Designing a minibinder for an Anaerococcus GntR family transcriptional regulator

Target sequence: MFLEIDFKSDLPIYEQIRRGIIIGLANGQINPGDKLPSVREMAENIGINLHTVNKAYKLLEADGVLTMDRRYGSLISEEKNAMKDFDADKISGELDYLLAICKLKGLKKEDFINHINKKWENKND

Starting binder: HLSIDEQIALTQRLMKEYSDEWFAIKGTGSDSAASRARKDQLIDIVAALDGRLIKLLQERAAQ

Predicted complex (target, then binder):
Amino acid sequence: MFLEIDFKSDLPIYEQIRRGIIIGLANGQINPGDKLPSVREMAENIGINLHTVNKAYKLLEADGVLTMDRRYGSLISEEKNAMKDFDADKISGELDYLLAICKLKGLKKEDFINHINKKWENKND
Amino acid sequence: HLSIDEQIALTQRLMKEYSDEWFAIKGTGSDSAASRARKDQLIDIVAALDGRLIKLLQERAAQ
């Protein structure tokens, strides 16, 4: 498992797990059909409470990234199904907020676009 | 006024109590809306306490 947790971050651990798995799927570090550790195994591996992992896995199941099956365990969904029902208006809203922050900090449009290009190229995608 | 060690112990005790309740509800096999809602609430409570515990452990290690 290629999951890195920063215990000093202000970002809740369950959100770090959720984001790490989404990013790993998007950049090919984990693949559709891969079996994740059980909630209990993941909790032991990270050194956190099992309910913290339980929360992360429930969020990932709601995102369509993970399927929790009593027979086969926690399986990474097909990439075409991941984030399929994610609200496109939420993406627009997150972008609006980010752009507002950038504008108030005095970033120029050209500089923002250059940052996007660099970030896209630096993410194994 | 609790010491850092007393805060850690209290947090661990609360986490155990809420986790035990979650397992007890699971063990009944109940699938009522009330049981599901309480189990979800317990997950949120324990996850928040776990985050608190991690910060307390870091604070103690810095002393």

All structures and binding changes below are computed predictions, and none has been confirmed by measurement.

Modeling suggests that with S19D and D50E the binder loses affinity for the target. In the starting design, binder Ser19 hydrogen bonds to target His51, and binder Asp50 to target Thr52 and the backbone of Asn49. The mutant cannot be placed reliably, so the fate of these bonds is unknown. The starting design remains the incumbent, the best so far, on which each new mutant is built.

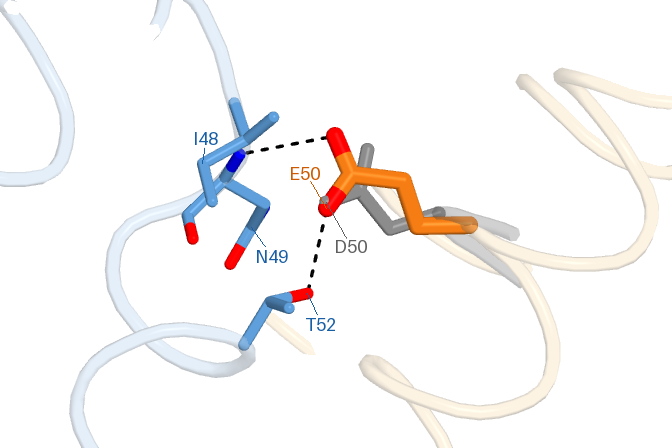
D50E beside target Ile48, Asn49 and Thr52, with the old side chain gray, the new one orange and target residues blue. Only one of the repeated predictions is pictured each time, with dashes for its possible hydrogen bonds; the text follows the consensus of the predictions, so the two can differ.

The D44Q and A47Q mutant is predicted to perform far worse than the incumbent. Both original residues meet target Lys55, Asp44 through a salt bridge and Ala47 through packing. No dependable structure emerges, but neutral glutamine cannot replace the charge at 44 and may crowd position 47.

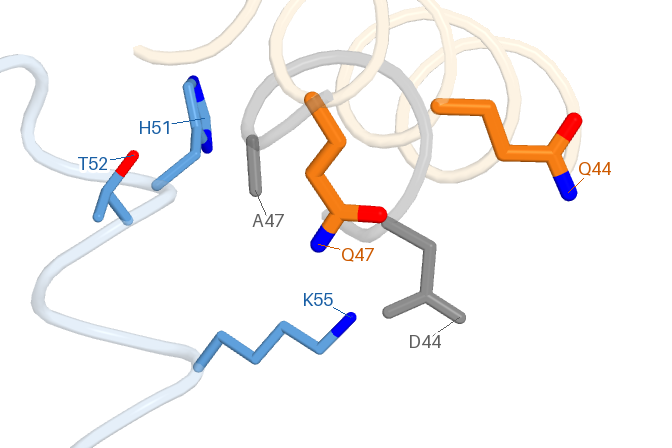
D44Q and A47Q near target His51, Thr52 and Lys55.

With A47V and D50E, predicted binding is about level with the incumbent, which stays. Binder Val47 rests against target Tyr14 and Thr52 instead of Lys55. Binder Glu50 keeps the aspartate's hydrogen bonds and also reaches target Ile48, while binder Gln58 loses its packing with target Lys8. New contacts need not bring a net gain.

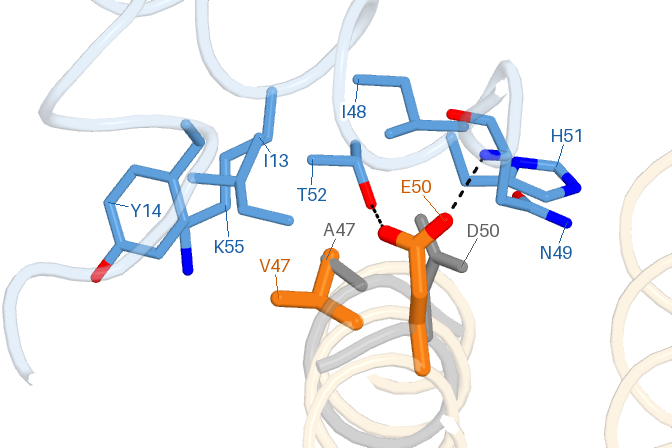
A47V and D50E among target Tyr14, Ile48, Asn49, Thr52 and Lys55.

Upon A47N and I54Y, the complex is expected to form much less readily. Binder Ala47 and Ile54 offer nonpolar surfaces to target Lys55 and Phe7, respectively. Larger, more polar replacements may be hard to bury there, although the mutant's arrangement is too uncertain to tell.

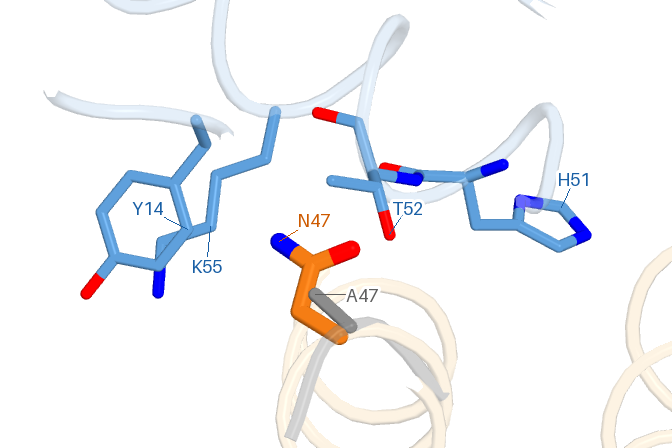
A47N laid onto the incumbent's pose, near target Tyr14, His51, Thr52 and Lys55.

For M15W and D44A, predicted binding moves sharply downward. Alanine removes the salt bridge to target Lys55, and a rigid, bulky tryptophan replaces the flexible methionine lying against target Asn49. Either could be responsible, and the model settles on no clear binding geometry.

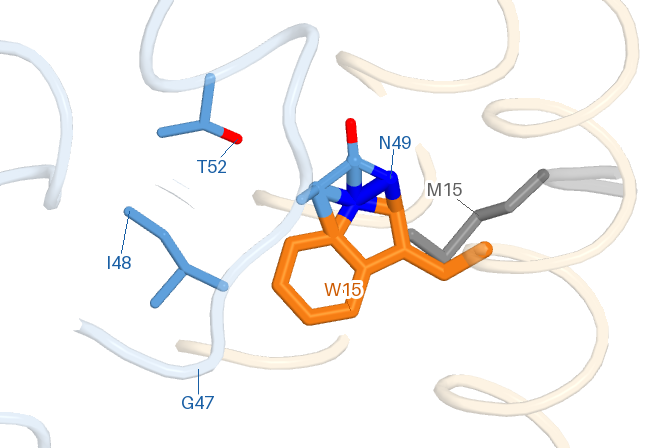
M15W near target Gly47, Ile48, Asn49 and Thr52.

The computed outcome for W22Y and Q58Y, relative to the incumbent, is a gain. Binder Tyr22 keeps an aromatic ring against target His51. Binder Tyr58 gives up glutamine's hydrogen bond to the backbone of target Phe7 but still lies against Phe7 and Lys8. A ring may cover this loop better, though neither mutation is tested alone. Both carry forward in the new incumbent.

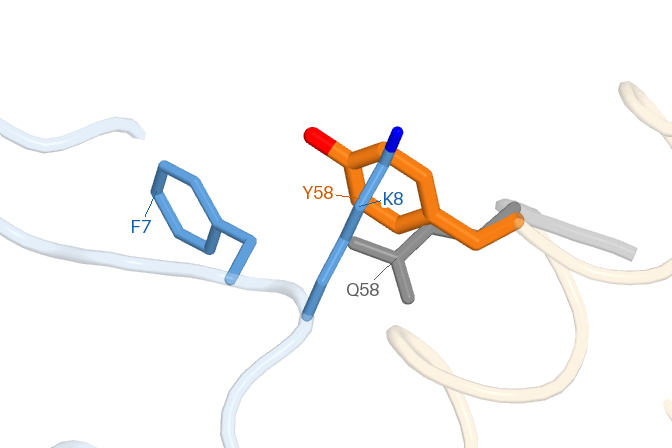
Q58Y beside target Phe7 and Lys8.

Modeling suggests that I43E and D50E cost the binder much of its affinity. Binder Ile43 sits against target Asn54, Lys55 and Lys58, while binder Asp50 bonds to target Asn49 and Thr52. An acid near two lysines looks reasonable, but with no trustworthy structure, the contacts cannot explain the loss.

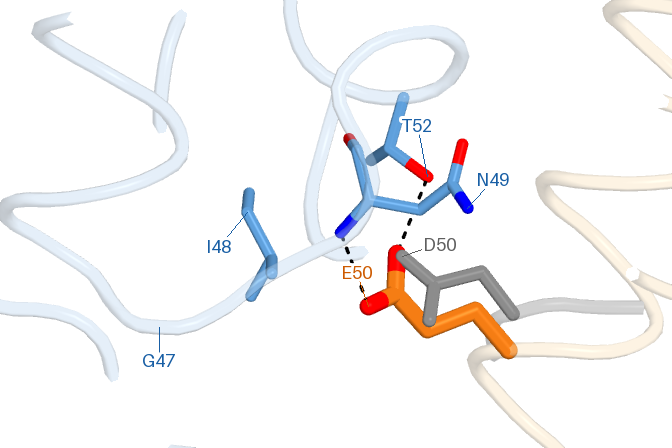
D50E near target Gly47, Ile48, Asn49 and Thr52.

The I43E and A47V mutant is predicted to perform far better than the incumbent, and takes its place. Where isoleucine only packs, binder Glu43 hydrogen bonds to target His51 and Asn54 and forms a salt bridge with target Lys58. Binder Val47 keeps alanine's contact with target Lys55 and adds Tyr14, His51 and Thr52. The acid seems to suit this polar, positive patch while valine fills the space beside it. Each has appeared with D50E without a gain, so the benefit may require both together, or the retention of Asp50.

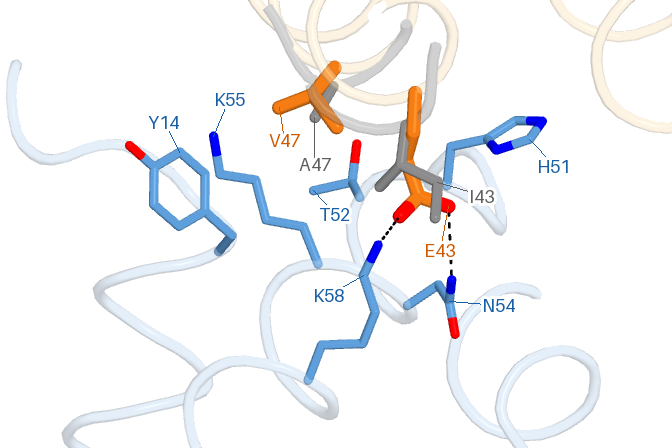
I43E and A47V among target Tyr14, His51, Thr52, Asn54, Lys55 and Lys58.

With V46A and Y58F, the binder is expected to hold much more loosely. Alanine trims the surface that binder Val46 presents to target His51, and phenylalanine strips the hydroxyl from the ring beside target Phe7 and Lys8. The modelled complex is uncertain, and the two effects cannot be separated.

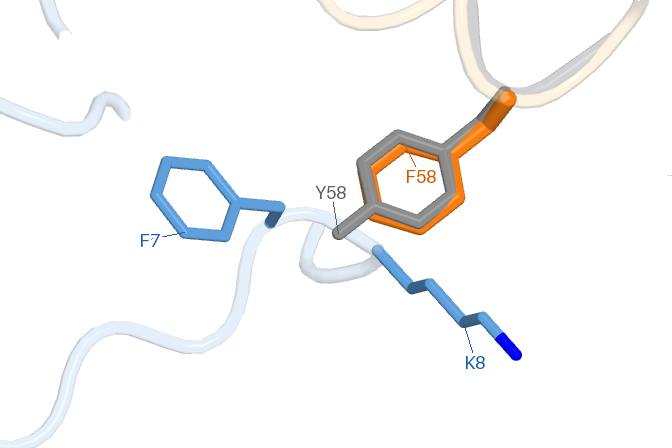
Y58F beside target Phe7 and Lys8.

Upon S19E and K26E, the complex is predicted to form far less readily. Binder Glu19 still touches target His51 but trades serine's hydrogen bond to it for one to target Asn49. Binder position 26 makes no lasting target contact before or after. The lost bond may matter, as may the added negative charge.

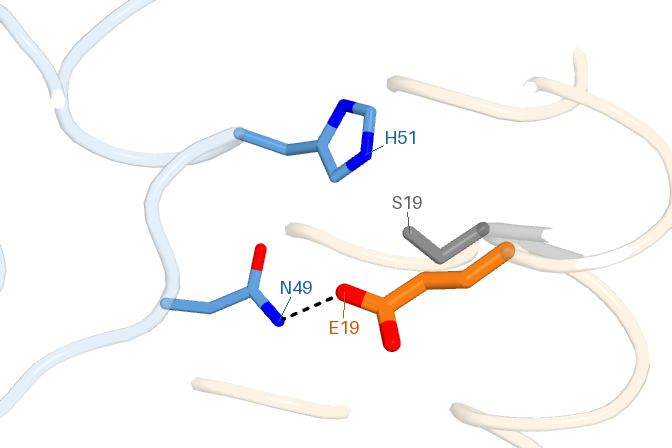
S19E beside target Asn49 and His51.

For F23I and D40P, computed binding falls steeply, and no convincing placement is found. Binder Phe23 covers target Leu50 and His51, and binder Asp40 pairs with target Lys58. The mutations remove both the ring and the charge, and proline may also distort the binder's second helix.

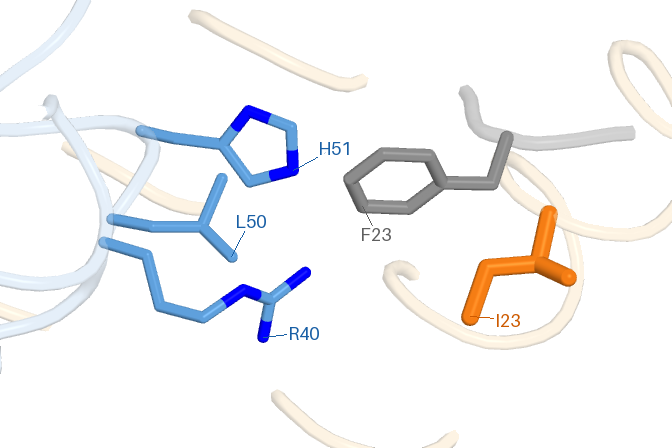
F23I near target Arg40, Leu50 and His51.

The predicted outcome for F23Q and E43H is a large loss. Glutamine is probably a poorer partner than phenylalanine for nonpolar target Leu50, and histidine lacks the negative charge that binder Glu43 offers target Lys58. This is chemical inference, since the mutant's contacts are unresolved.

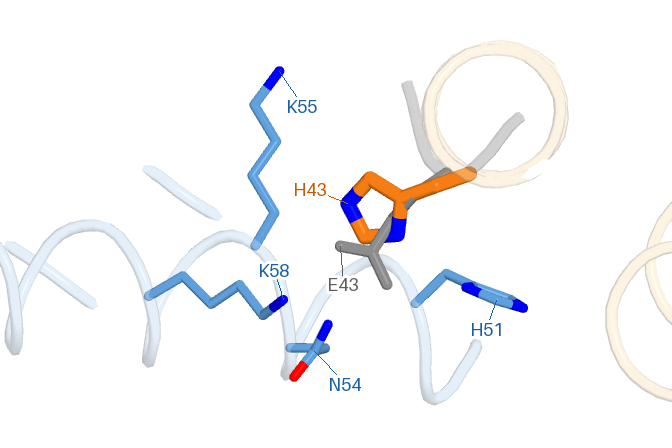
E43H near target His51, Asn54, Lys55 and Lys58.

Modeling suggests that with V46I and D50E the binder loses a great deal of affinity. Binder Ile46 still meets target His51, and binder Glu50 retains the hydrogen bonds while adding contact with target Ile48. Binder Val47, however, no longer touches His51. The larger side chains may shift the helix, but such modest contact changes do not fully explain the drop.

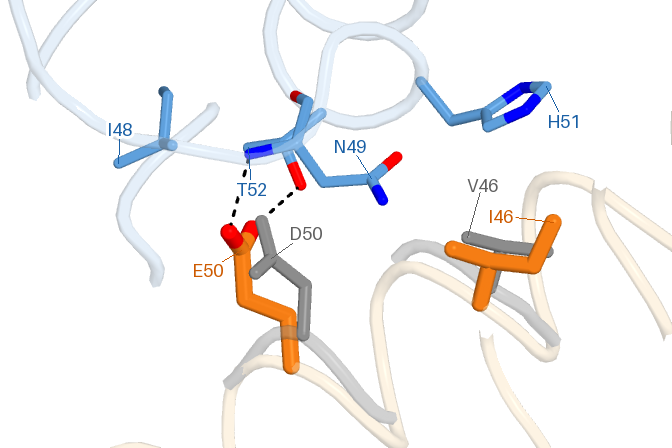
V46I and D50E among target Ile48, Asn49, His51 and Thr52.

The S19L and Y58A mutant is expected to perform far worse than the incumbent, and its position on the target is unclear. Leucine cannot make serine's hydrogen bond to target His51, and alanine leaves little side chain to lay against target Phe7 and Lys8. Two separate parts of the interface may suffer at once.

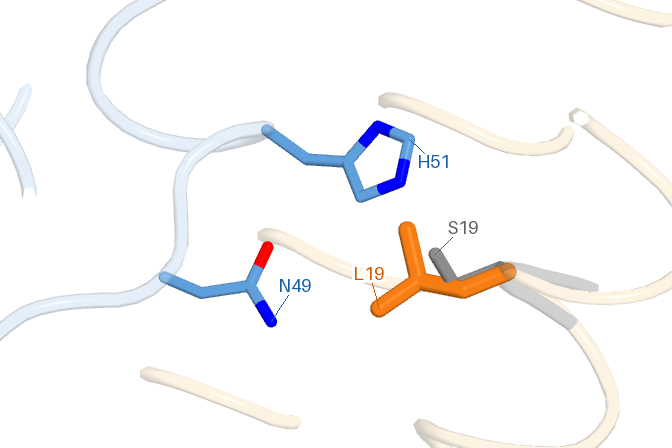
S19L laid onto the incumbent's pose, near target Asn49 and His51.

With V47A and Y58N, predicted binding is much looser. Of valine's target partners, binder Ala47 keeps only Thr52. Binder Asn58 hydrogen bonds to the backbone of target Phe7 but lacks tyrosine's packing, and binder Glu43 loses its bond to target His51. A new salt bridge from binder Lys55 to target Asp10 apparently cannot compensate.

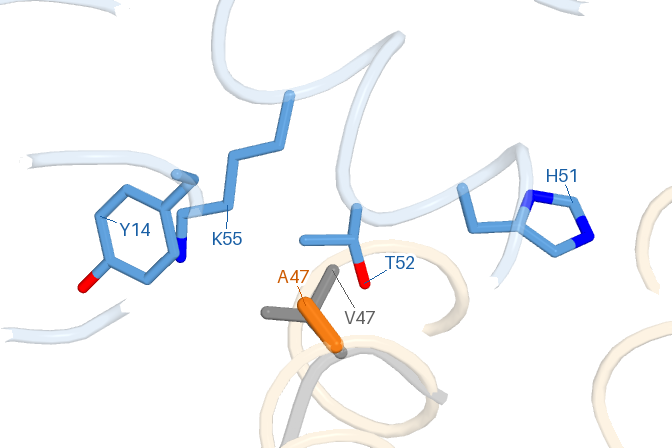
V47A near target Tyr14, His51, Thr52 and Lys55.

Upon E43S and I54M, the modelled complex forms far less readily. Binder Ser43 only grazes target His51, so glutamate's polar network is gone, and binder Asp40 also loses its bridge to target Lys58. Binder Met54 extends beyond target Phe7 to Ile13 and Ile48, while binder Tyr58 slips off Phe7. Binder Asp50 gains contact with target Ile48, and binder Lys55 pairs with target Asp10, but the losses seem to weigh more.

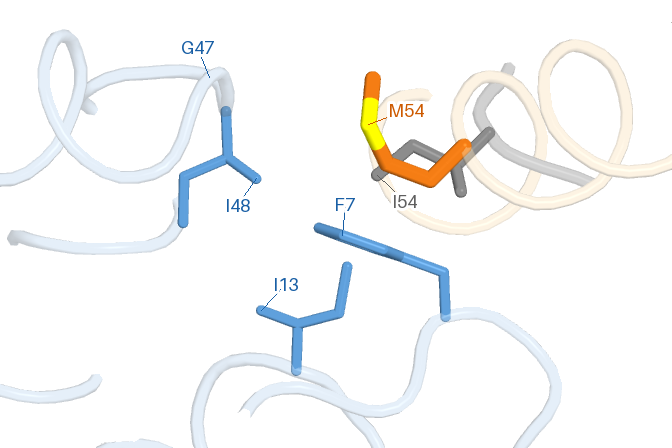
I54M among target Phe7, Ile13, Gly47 and Ile48.

For Y22W and E43I, predicted binding turns strongly downward, with no reliable structure. Both mutations restore starting residues. Tryptophan can pack against target His51, as tyrosine does, but isoleucine cannot reproduce glutamate's bonds to target His51, Asn54 and Lys58. That is a plausible cause, though position 22 may contribute.

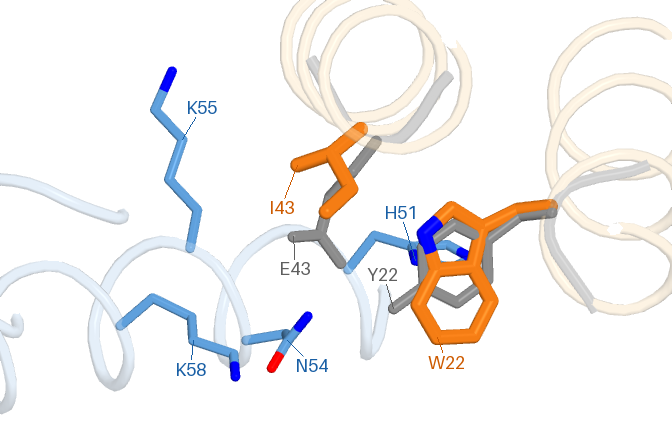
Y22W and E43I near target His51, Asn54, Lys55 and Lys58.

The computed outcome for V47Y and Y58I is a heavy loss. Tyrosine may be too big for the space valine occupies among target Tyr14, His51, Thr52 and Lys55, and isoleucine removes the ring beside target Phe7 and Lys8. The mutant's geometry is too doubtful to confirm either idea.

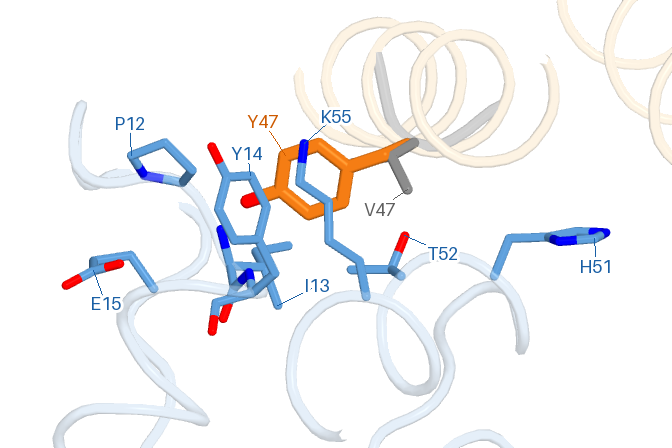
V47Y near target Ile13, Tyr14, His51, Thr52 and Lys55.

The best design overall carries W22Y, I43E, A47V and Q58Y. It is predicted to bind far better than the starting design, and its interface is modelled with confidence.

Final binder: HLSIDEQIALTQRLMKEYSDEYFAIKGTGSDSAASRARKDQLEDIVVALDGRLIKLLYERAAQ

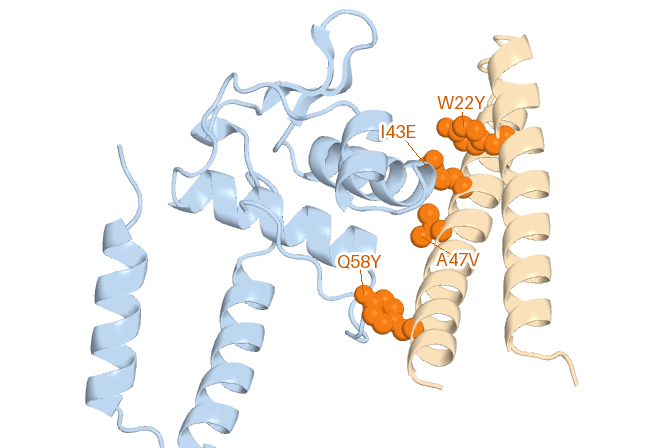
The final complex, with the target pale blue, the binder pale orange and the side chains that differ from the start as orange spheres.

The predictions favor a binder that surrounds target His51 and complements the nearby lysines. At the center, they favor glutamate at binder position 43, bonding to target His51, Asn54 and Lys58, together with a compact, nonpolar valine at 47. Binder Ser19, Tyr22, Phe23 and Val46 complete the enclosure of His51 with a small hydrogen bonding group, aromatic rings and a short branched chain. Acids at binder positions 40 and 44 pair with target Lys58 and Lys55. Along the target loops, binder Met15 and Asp50 hold Asn49, while nonpolar Ile54 and aromatic Tyr58 of the binder cover target Phe7.

The predictions disfavor removing those acids, placing large or polar residues at 47, enlarging Ser19, and replacing Phe23, Val46 or Tyr58. Lengthening Asp50 to glutamate never accompanies a gain. Because every mutant changes two positions, these preferences describe combinations more securely than single residues.